Client: This site asks a binder to pair with a strand's polar backbone while also fitting against a helix bearing both aromatic and acidic side chains. The target is a PqqD family protein from an Oscillospiraceae bacterium.

Its sequence is: MKLKYEFTVREIMGEYALVPMGESALRLNGMIITNAVGALLCEKLREEAETDELVQAVLDEFEIDEETAKHDVGEFISYLRSAQLLTE

The starting nanobody is: QVQLVESGGGLVQPGGSLRLSCAASGFTFSSYTMAWFRQAPGKEREGVSWLEIDNGAETYVDSVKDRFTISRHNANNTVYLQMNMLKPEDTAIYYCAAIYTNPNFRNPIAVIYWGQGTQVTVSS

Predicted complex (target, then binder):
């Protein structure tokens, strides 16, 4: 799975804005607002990635247990799918 | 594709009224917020009013409270902004926005979709 659009990531006061860039700015008139975990996942999803790879990235970067990381990653992916932001 | 199309802008005298419309399509969400933003010349885009679609809650910034009314059509995805007692400081490009938020998980995320904007000019 991979993000459908290209984004520039900006950190603003502890929040992260993903702003469409290049040709993606012509196709998506919008943006994504998320936290540090969501920004990490979106960076990994610039290229093709599987759920297990995403969970491991969260475990490597943040102090959370594996069960919580699996749950949070799964919910984030489900949200991106419902928002039509993923290519599979 | 999510698409938002604003209409109803124009030139009006101080004290006049305008009704903006936003036709929304391409939504598959069960819970979202429709909002109006505006951007005056040389200023940043700012929120004006928003409507939570699932519960009908309406919110207004203080500067437009009691002058502007957000509403929606029962039968379609059209949202309105009734603007009364317009002032020169209300002059701006008005943008419709759809905000899809999932506040119930540890990693909150919001996606904001914008319309193209409609010009409102309040001038004598």
């Amino acid at each position: 799975m991979k993000l459908k659009y290209e984004f520039t990531v900006r950190e603003i006061m502890g929040e992260y804005a993903l702003v469409p860039m290049g040709e993606s700015a012509l196709r998506l008139n919008g943006m994504i607002i998320t936290n540090a975990v969501g920004a990490l996942l979106c960076e990994k999803l610039r290229e093709e990635a599987e759920t297990d790879e995403l969970v491991q990235a969260v475990l490597d970067e943040f102090e959370i247990d594996e069960e919580t990381a699996k749950h949070d990653v799964g919910e984030f992916i489900s949200y991106l799918r419902s928002a039509q932001l993923l290519t599979e | 594709q999510v698409q938002l199309v604003e209409s109803g802008g124009g030139l009006v005298q101080p004290g006049g009224s305008l009704r903006l419309s936003c036709a929304a399509s391409g939504f598959t969400f069960s819970s979202y917020t429709m909002a109006w933003f505006r951007q005056a010349p040389g200023k940043e885009r700012e929120g004006v009013s928003w409507l939570e679609i699932d519960n009908g809650a309406e919110t207004y910034v203080d500067s437009v409270k009691d002058r502007f009314t957000i509403s929606r059509h029962n039968a379609n995805n059209t949202v309105y902004l009734q603007m009364n007692m317009l002032k020169p400081e209300d002059t701006a490009i008005y943008y419709c926005a759809a905000i899809y938020t999932n506040p119930n998980f540890r990693n909150p995320i919001a996606v904001i979709y914008w319309g193209q904007g409609t010009q409102v000019t309040v001038s004598s």

Consultant: All structures and outcomes here are computed, by predicting each complex and assessing its interface, rather than measured. Numbering is sequential, not an antibody scheme.

Client: The first candidate makes four CDR3 mutations: Y100->W, N107->L, I109->F and V111->R. Y100, I109 and V111 all touch target Y79, while N107 hydrogen-bonds to target N35 and D72. What happens?

Consultant: The combination is predicted to be harmful, so the start remains the working design. No reliable binding geometry emerges. Larger side chains may crowd target Y79, but no single mutation can be blamed.

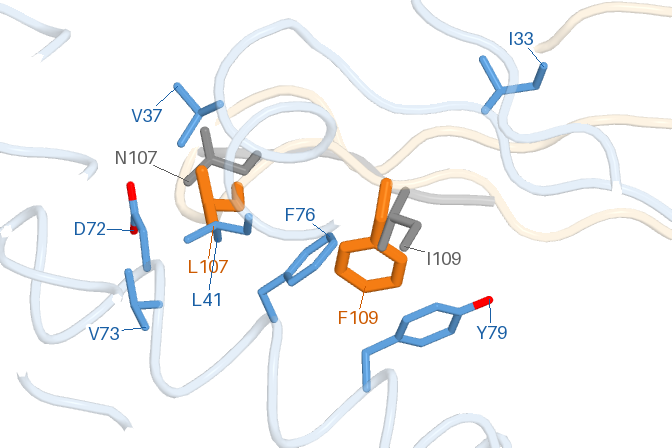
I109->F and N107->L near target V37, D72, F76 and Y79, with old side chains gray, new ones orange and target residues blue. Here and below, any dashes link polar atoms that lie close in one sampled model; only those that persist from model to model count as bonds in the text.

Client: What about F29->D in CDR1, with F105->L, R106->P and I109->R in CDR3? F29 touches target A83, F105 has no stable contact, R106 forms a salt bridge with target D72, and I109 sits among target I32, T34, F76 and Y79.

Consultant: This is expected to hurt and is dropped. The binder's placement is uncertain, though burying a charge at 109 and removing a salt bridge are plausible costs.

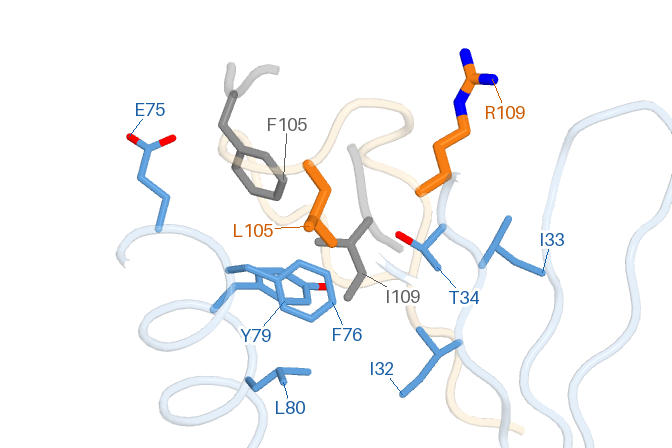
I109->R and F105->L, overlaid on the earlier pose, near target I32, E75, F76 and Y79.

Client: And T101->A? That CDR3 threonine only grazes target Y79.

Consultant: The modelled interface improves, and A101 enters the working design. Alanine also just grazes the ring, but binder V111 gains contact with target I32. The benefit may be indirect, with a smaller residue letting the loop settle.

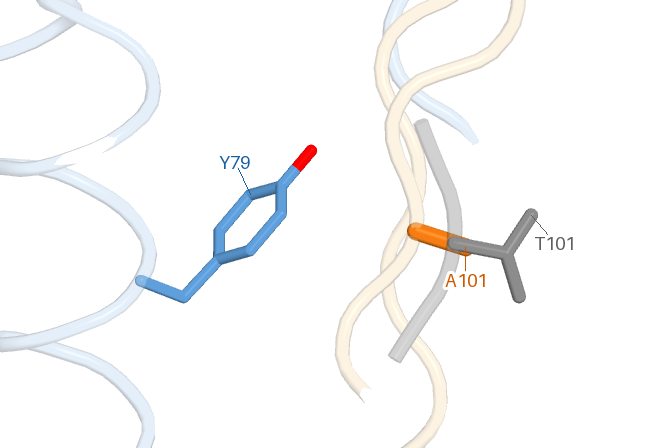
T101->A beside target Y79.

Client: What does F105->L do alone, given that the phenylalanine has no consistent partner?

Consultant: It is predicted to be helpful and is kept. Leucine rests against target E75, although hydrogen bonds from binder N104, R106 and N107 to target E75, N35 and D72, respectively, disappear. Perhaps leucine fits along the glutamate's methylene groups better than a rigid ring does.

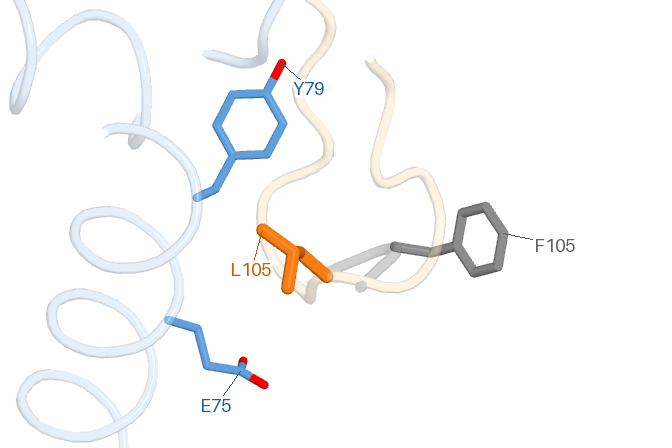
F105->L near target E75 and Y79.

Client: E52->R reverses a CDR2 charge that makes no lasting target contact. Does it matter?

Consultant: It is predicted to be harmless, but is not adopted. Arginine finds no partner either, which probably explains the indifference, even though binder V111 loses a contact with target L85.

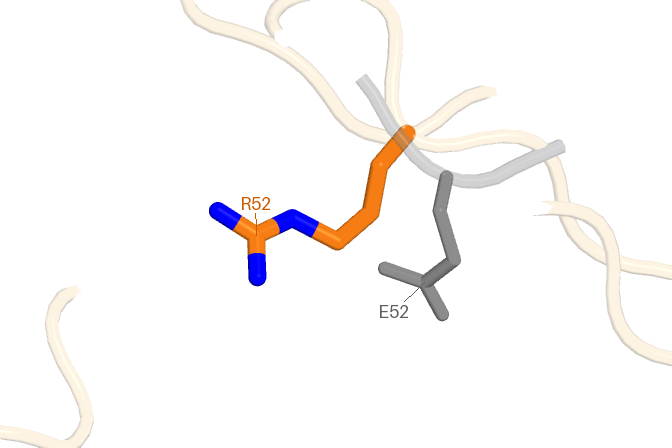
E52->R, with no target residue close enough to draw.

Client: How about Y100->W alone? The tyrosine lies against target Y79, S82 and A83, and hydrogen-bonds to S82.

Consultant: It is expected to reduce affinity, so tyrosine stays. Tryptophan retains the packing and backbone hydrogen bond with target Y79 but loses S82 and A83, and binder W114 loses contact with target M31. The bulkier ring apparently cannot reproduce the phenol's fit and hydrogen bond.

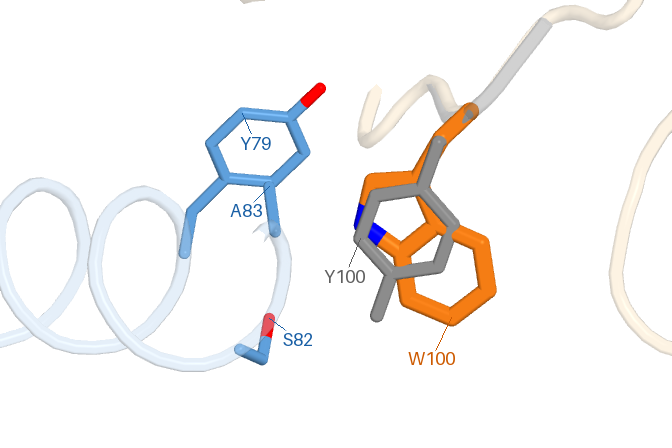
Y100->W beside target Y79, S82 and A83.

Client: Next come Y100->A, N107->T, P108->H and I112->V. Besides that tyrosine, these alter CDR3 residues touching target N35 and V37, T34, and M31, respectively.

Consultant: Together they are predicted to be harmless, and the working design is unchanged. A100 keeps only its backbone bond, but T107 touches target V37 and D72, H108 adds a backbone bond to target N35, and binder N104 bonds to target D72 and E75. These gains may offset the packing lost at binder positions 100, 105, 111 and 112.

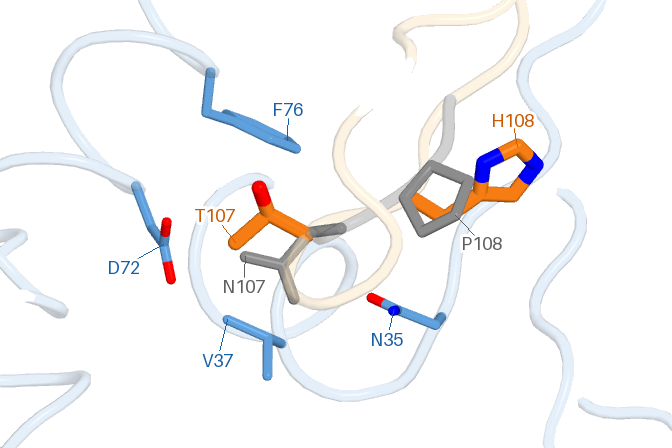
N107->T and P108->H near target N35, V37, D72 and F76.

Client: And N107->I? The asparagine hydrogen-bonds to target N35 and touches target V37.

Consultant: The modelled interface holds about level, and asparagine is retained. Isoleucine contacts target V37, D72 and F76, while binder L105 reaches target Y79 and binder P108 reaches target N35. Extra packing seems to compensate for the lost hydrogen bond.

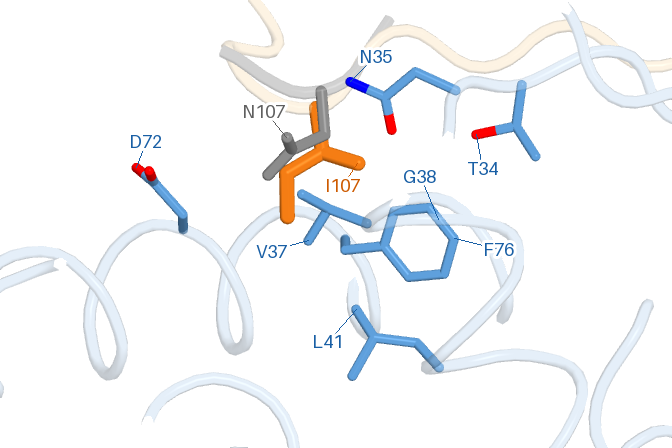
N107->I among target N35, V37, D72 and F76.

Client: Binder P108 offers just a backbone hydrogen bond to target T34. What does P108->F do?

Consultant: The modelled interface deteriorates, so proline stays. Phenylalanine keeps that bond and lies against target I33 and T34, but its neighbours rearrange: despite new hydrogen bonds, binder L105 loses target E75 and binder N107 loses target N35. The large ring may distort the loop.

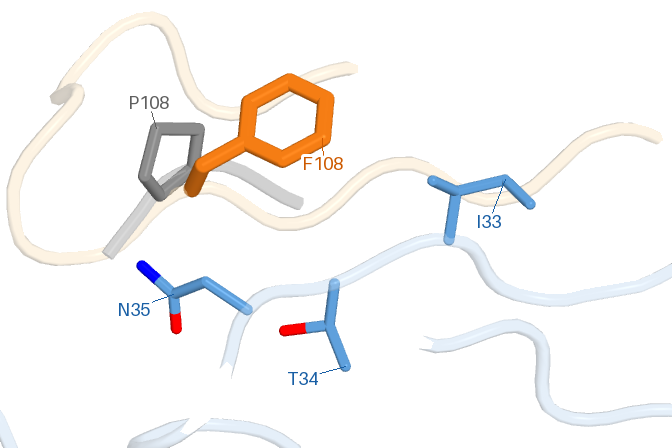
P108->F beside target I33, T34 and N35.

Client: What about Y32->K, at a CDR1 position without a steady partner?

Consultant: It is expected neither to help nor to hurt, and is left out. Lysine also stays unengaged, and only the contact between binder V111 and target L85 goes, suggesting a peripheral position.

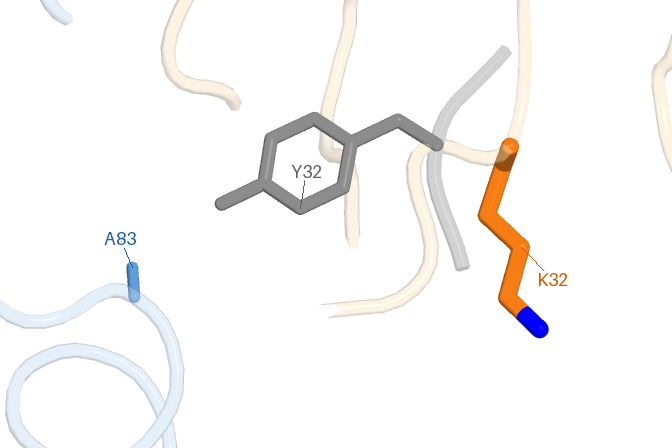
Y32->K near target A83.

Client: R106->E replaces the CDR3 arginine paired with target D72. How does it fare?

Consultant: It is predicted to be harmful and is discarded. Glutamate merely brushes target N35, and the salt bridge is gone. Binder N107 shifts from target N35 to D72, and binder L105 loses target E75. A negative charge probably suits this acidic stretch of helix poorly.

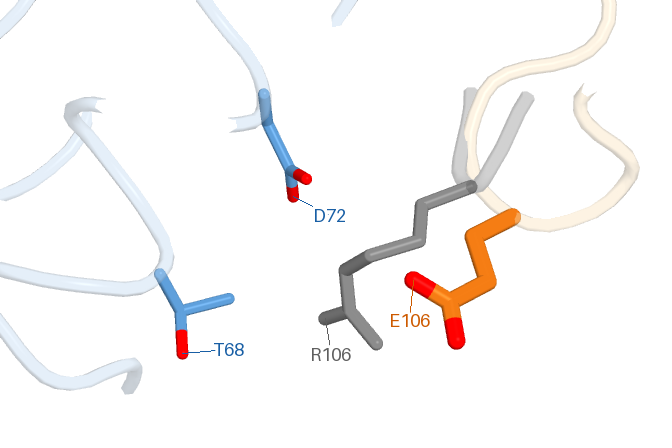
R106->E near target T68 and D72.

Client: And Y100->L, replacing the tyrosine that spans target Y79, S82 and A83?

Consultant: That is expected to hurt, so it is not kept. Leucine still touches target Y79 and A83 but, like tryptophan, loses S82. Hydrophobic bulk alone seems an incomplete substitute. Alanine is tolerated here earlier, but only alongside other mutations that may compensate.

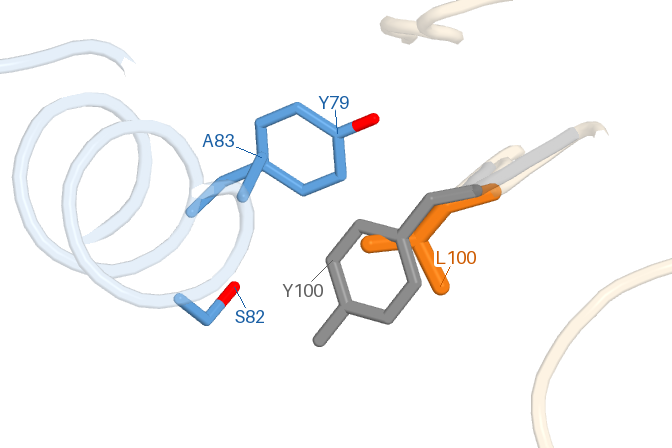
Y100->L beside target Y79, S82 and A83.

Client: Another candidate combines R106->E, P108->Y, I112->T and Y113->V. These CDR3 residues contact target D72, T34, M31 and L28, respectively.

Consultant: The modelled interface deteriorates sharply, and the working design stands. There is no dependable pose to inspect. The charge reversal is unfavorable alone, and tyrosine at 108 resembles the earlier phenylalanine, so both may contribute.

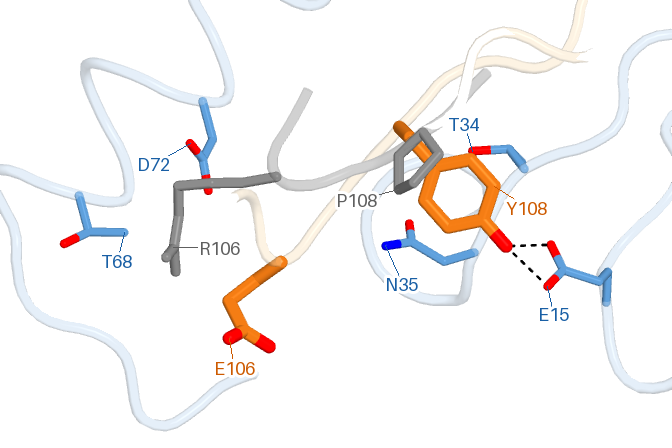
P108->Y and R106->E near target T34, N35, T68 and D72.

Client: What of S31->D in CDR1, D54->R in CDR2, and N102->A and I109->V in CDR3? The first two positions lack stable contacts, N102 touches target Y79, and I109 meets target I32, T34, F76 and Y79.

Consultant: This set is expected to enhance affinity, and all four join the working design. D31 and R54 remain unengaged, A102 still touches target Y79, and V109 keeps its partners except target I32. Binder V111 loses target L85. These contacts do not explain the gain, and no one mutation can take credit.

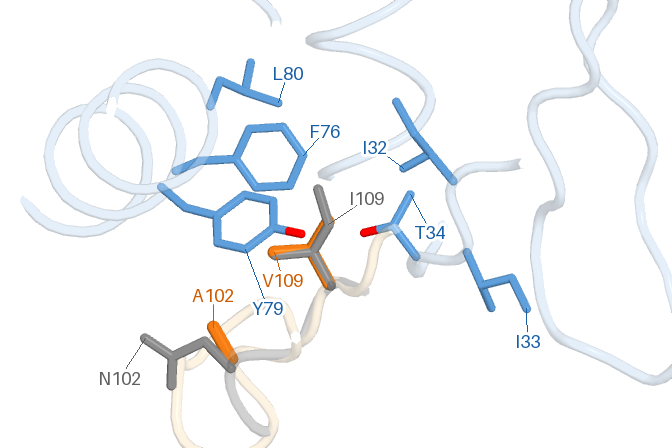
I109->V and N102->A near target I32, T34, F76 and Y79.

Client: Consider G26->F in CDR1 with P108->I, V111->Y and Y113->G. G26 skims target Q84, P108 bonds to target T34, V111 contacts target I32 and Y79, and Y113 leans on target L28.

Consultant: This is predicted to be very harmful and is dropped. The binder cannot be placed with confidence. Tyrosine may be too large at 111, while glycine at 113 removes a packing ring and could loosen the backbone.

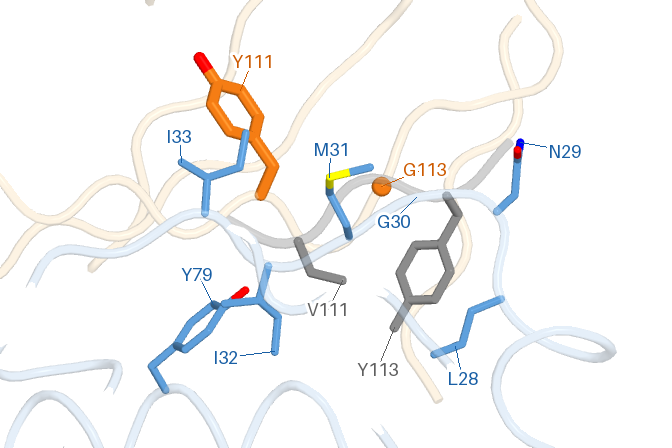
V111->Y and Y113->G near target L28, M31, I32 and Y79.

Client: And Y100->T, A110->G, V111->N and Y113->K? A110 pairs its backbone with target I33, Y100 covers target Y79, S82 and A83, and V111 and Y113 meet target I32 and L28.

Consultant: These are expected to reduce affinity greatly, and none is kept. With no trustworthy pose, the reason is conjecture: polar replacements may strip away hydrophobic packing while glycine destabilizes the strand pairing.

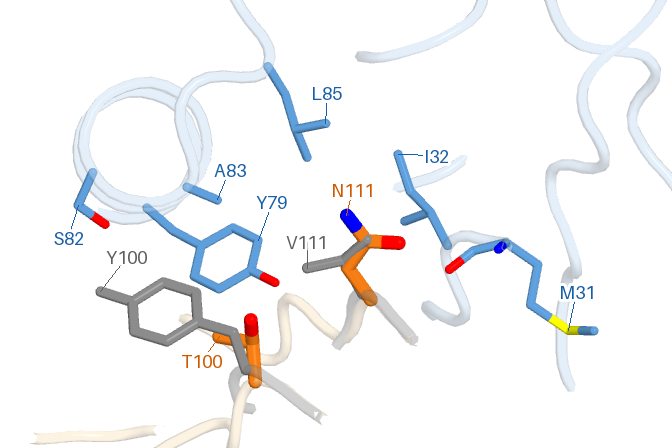
Y100->T and V111->N, overlaid on the earlier pose, near target I32, Y79, S82 and A83.

Client: Which design comes out best overall?

Consultant: The one carrying S31->D, D54->R, T101->A, N102->A, F105->L and I109->V. Its modelled interface improves greatly over the start, and is predicted with moderate confidence.

Its sequence is: QVQLVESGGGLVQPGGSLRLSCAASGFTFSDYTMAWFRQAPGKEREGVSWLEIRNGAETYVDSVKDRFTISRHNANNTVYLQMNMLKPEDTAIYYCAAIYAAPNLRNPVAVIYWGQGTQVTVSS

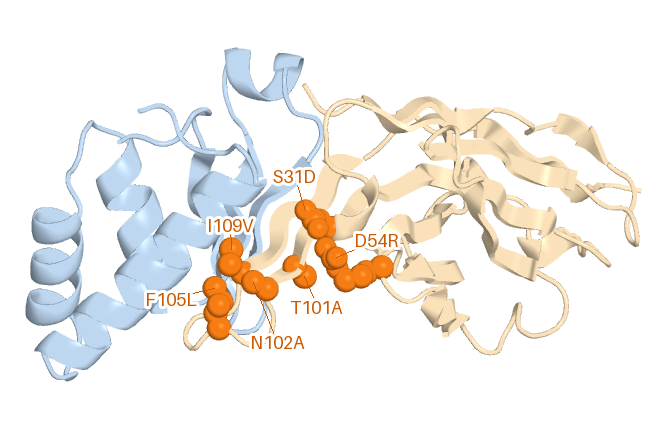
The whole final complex, with the target pale blue, the binder pale orange and side chains that differ from the start as orange spheres.

Client: So what does this target want from a binder?

Consultant: The predictions favor a CDR3 that pairs with the target's strand. Binder A110, I112 and framework W114 bond backbone to backbone with target I33, M31 and N29. Around that pairing, they favor compact hydrophobic residues at binder 109 and 111, facing target F76, Y79 and I32, and retain binder Y113 against target L28, although these positions change only in combinations.

Along the helix, they favor binder Y100 reaching target S82, alanine at binder 101, leucine at binder 105 against target E75, and binder R106 opposite target D72. Binder 107 accepts either asparagine or isoleucine, and the mutations at binder 32 and 52 make little difference.

They disfavor an acid at binder 106, a bulky phenyl ring at 108, and tryptophan or leucine at 100. Combinations that put large, charged or polar side chains at binder 109 or 111 are also consistently predicted to be harmful.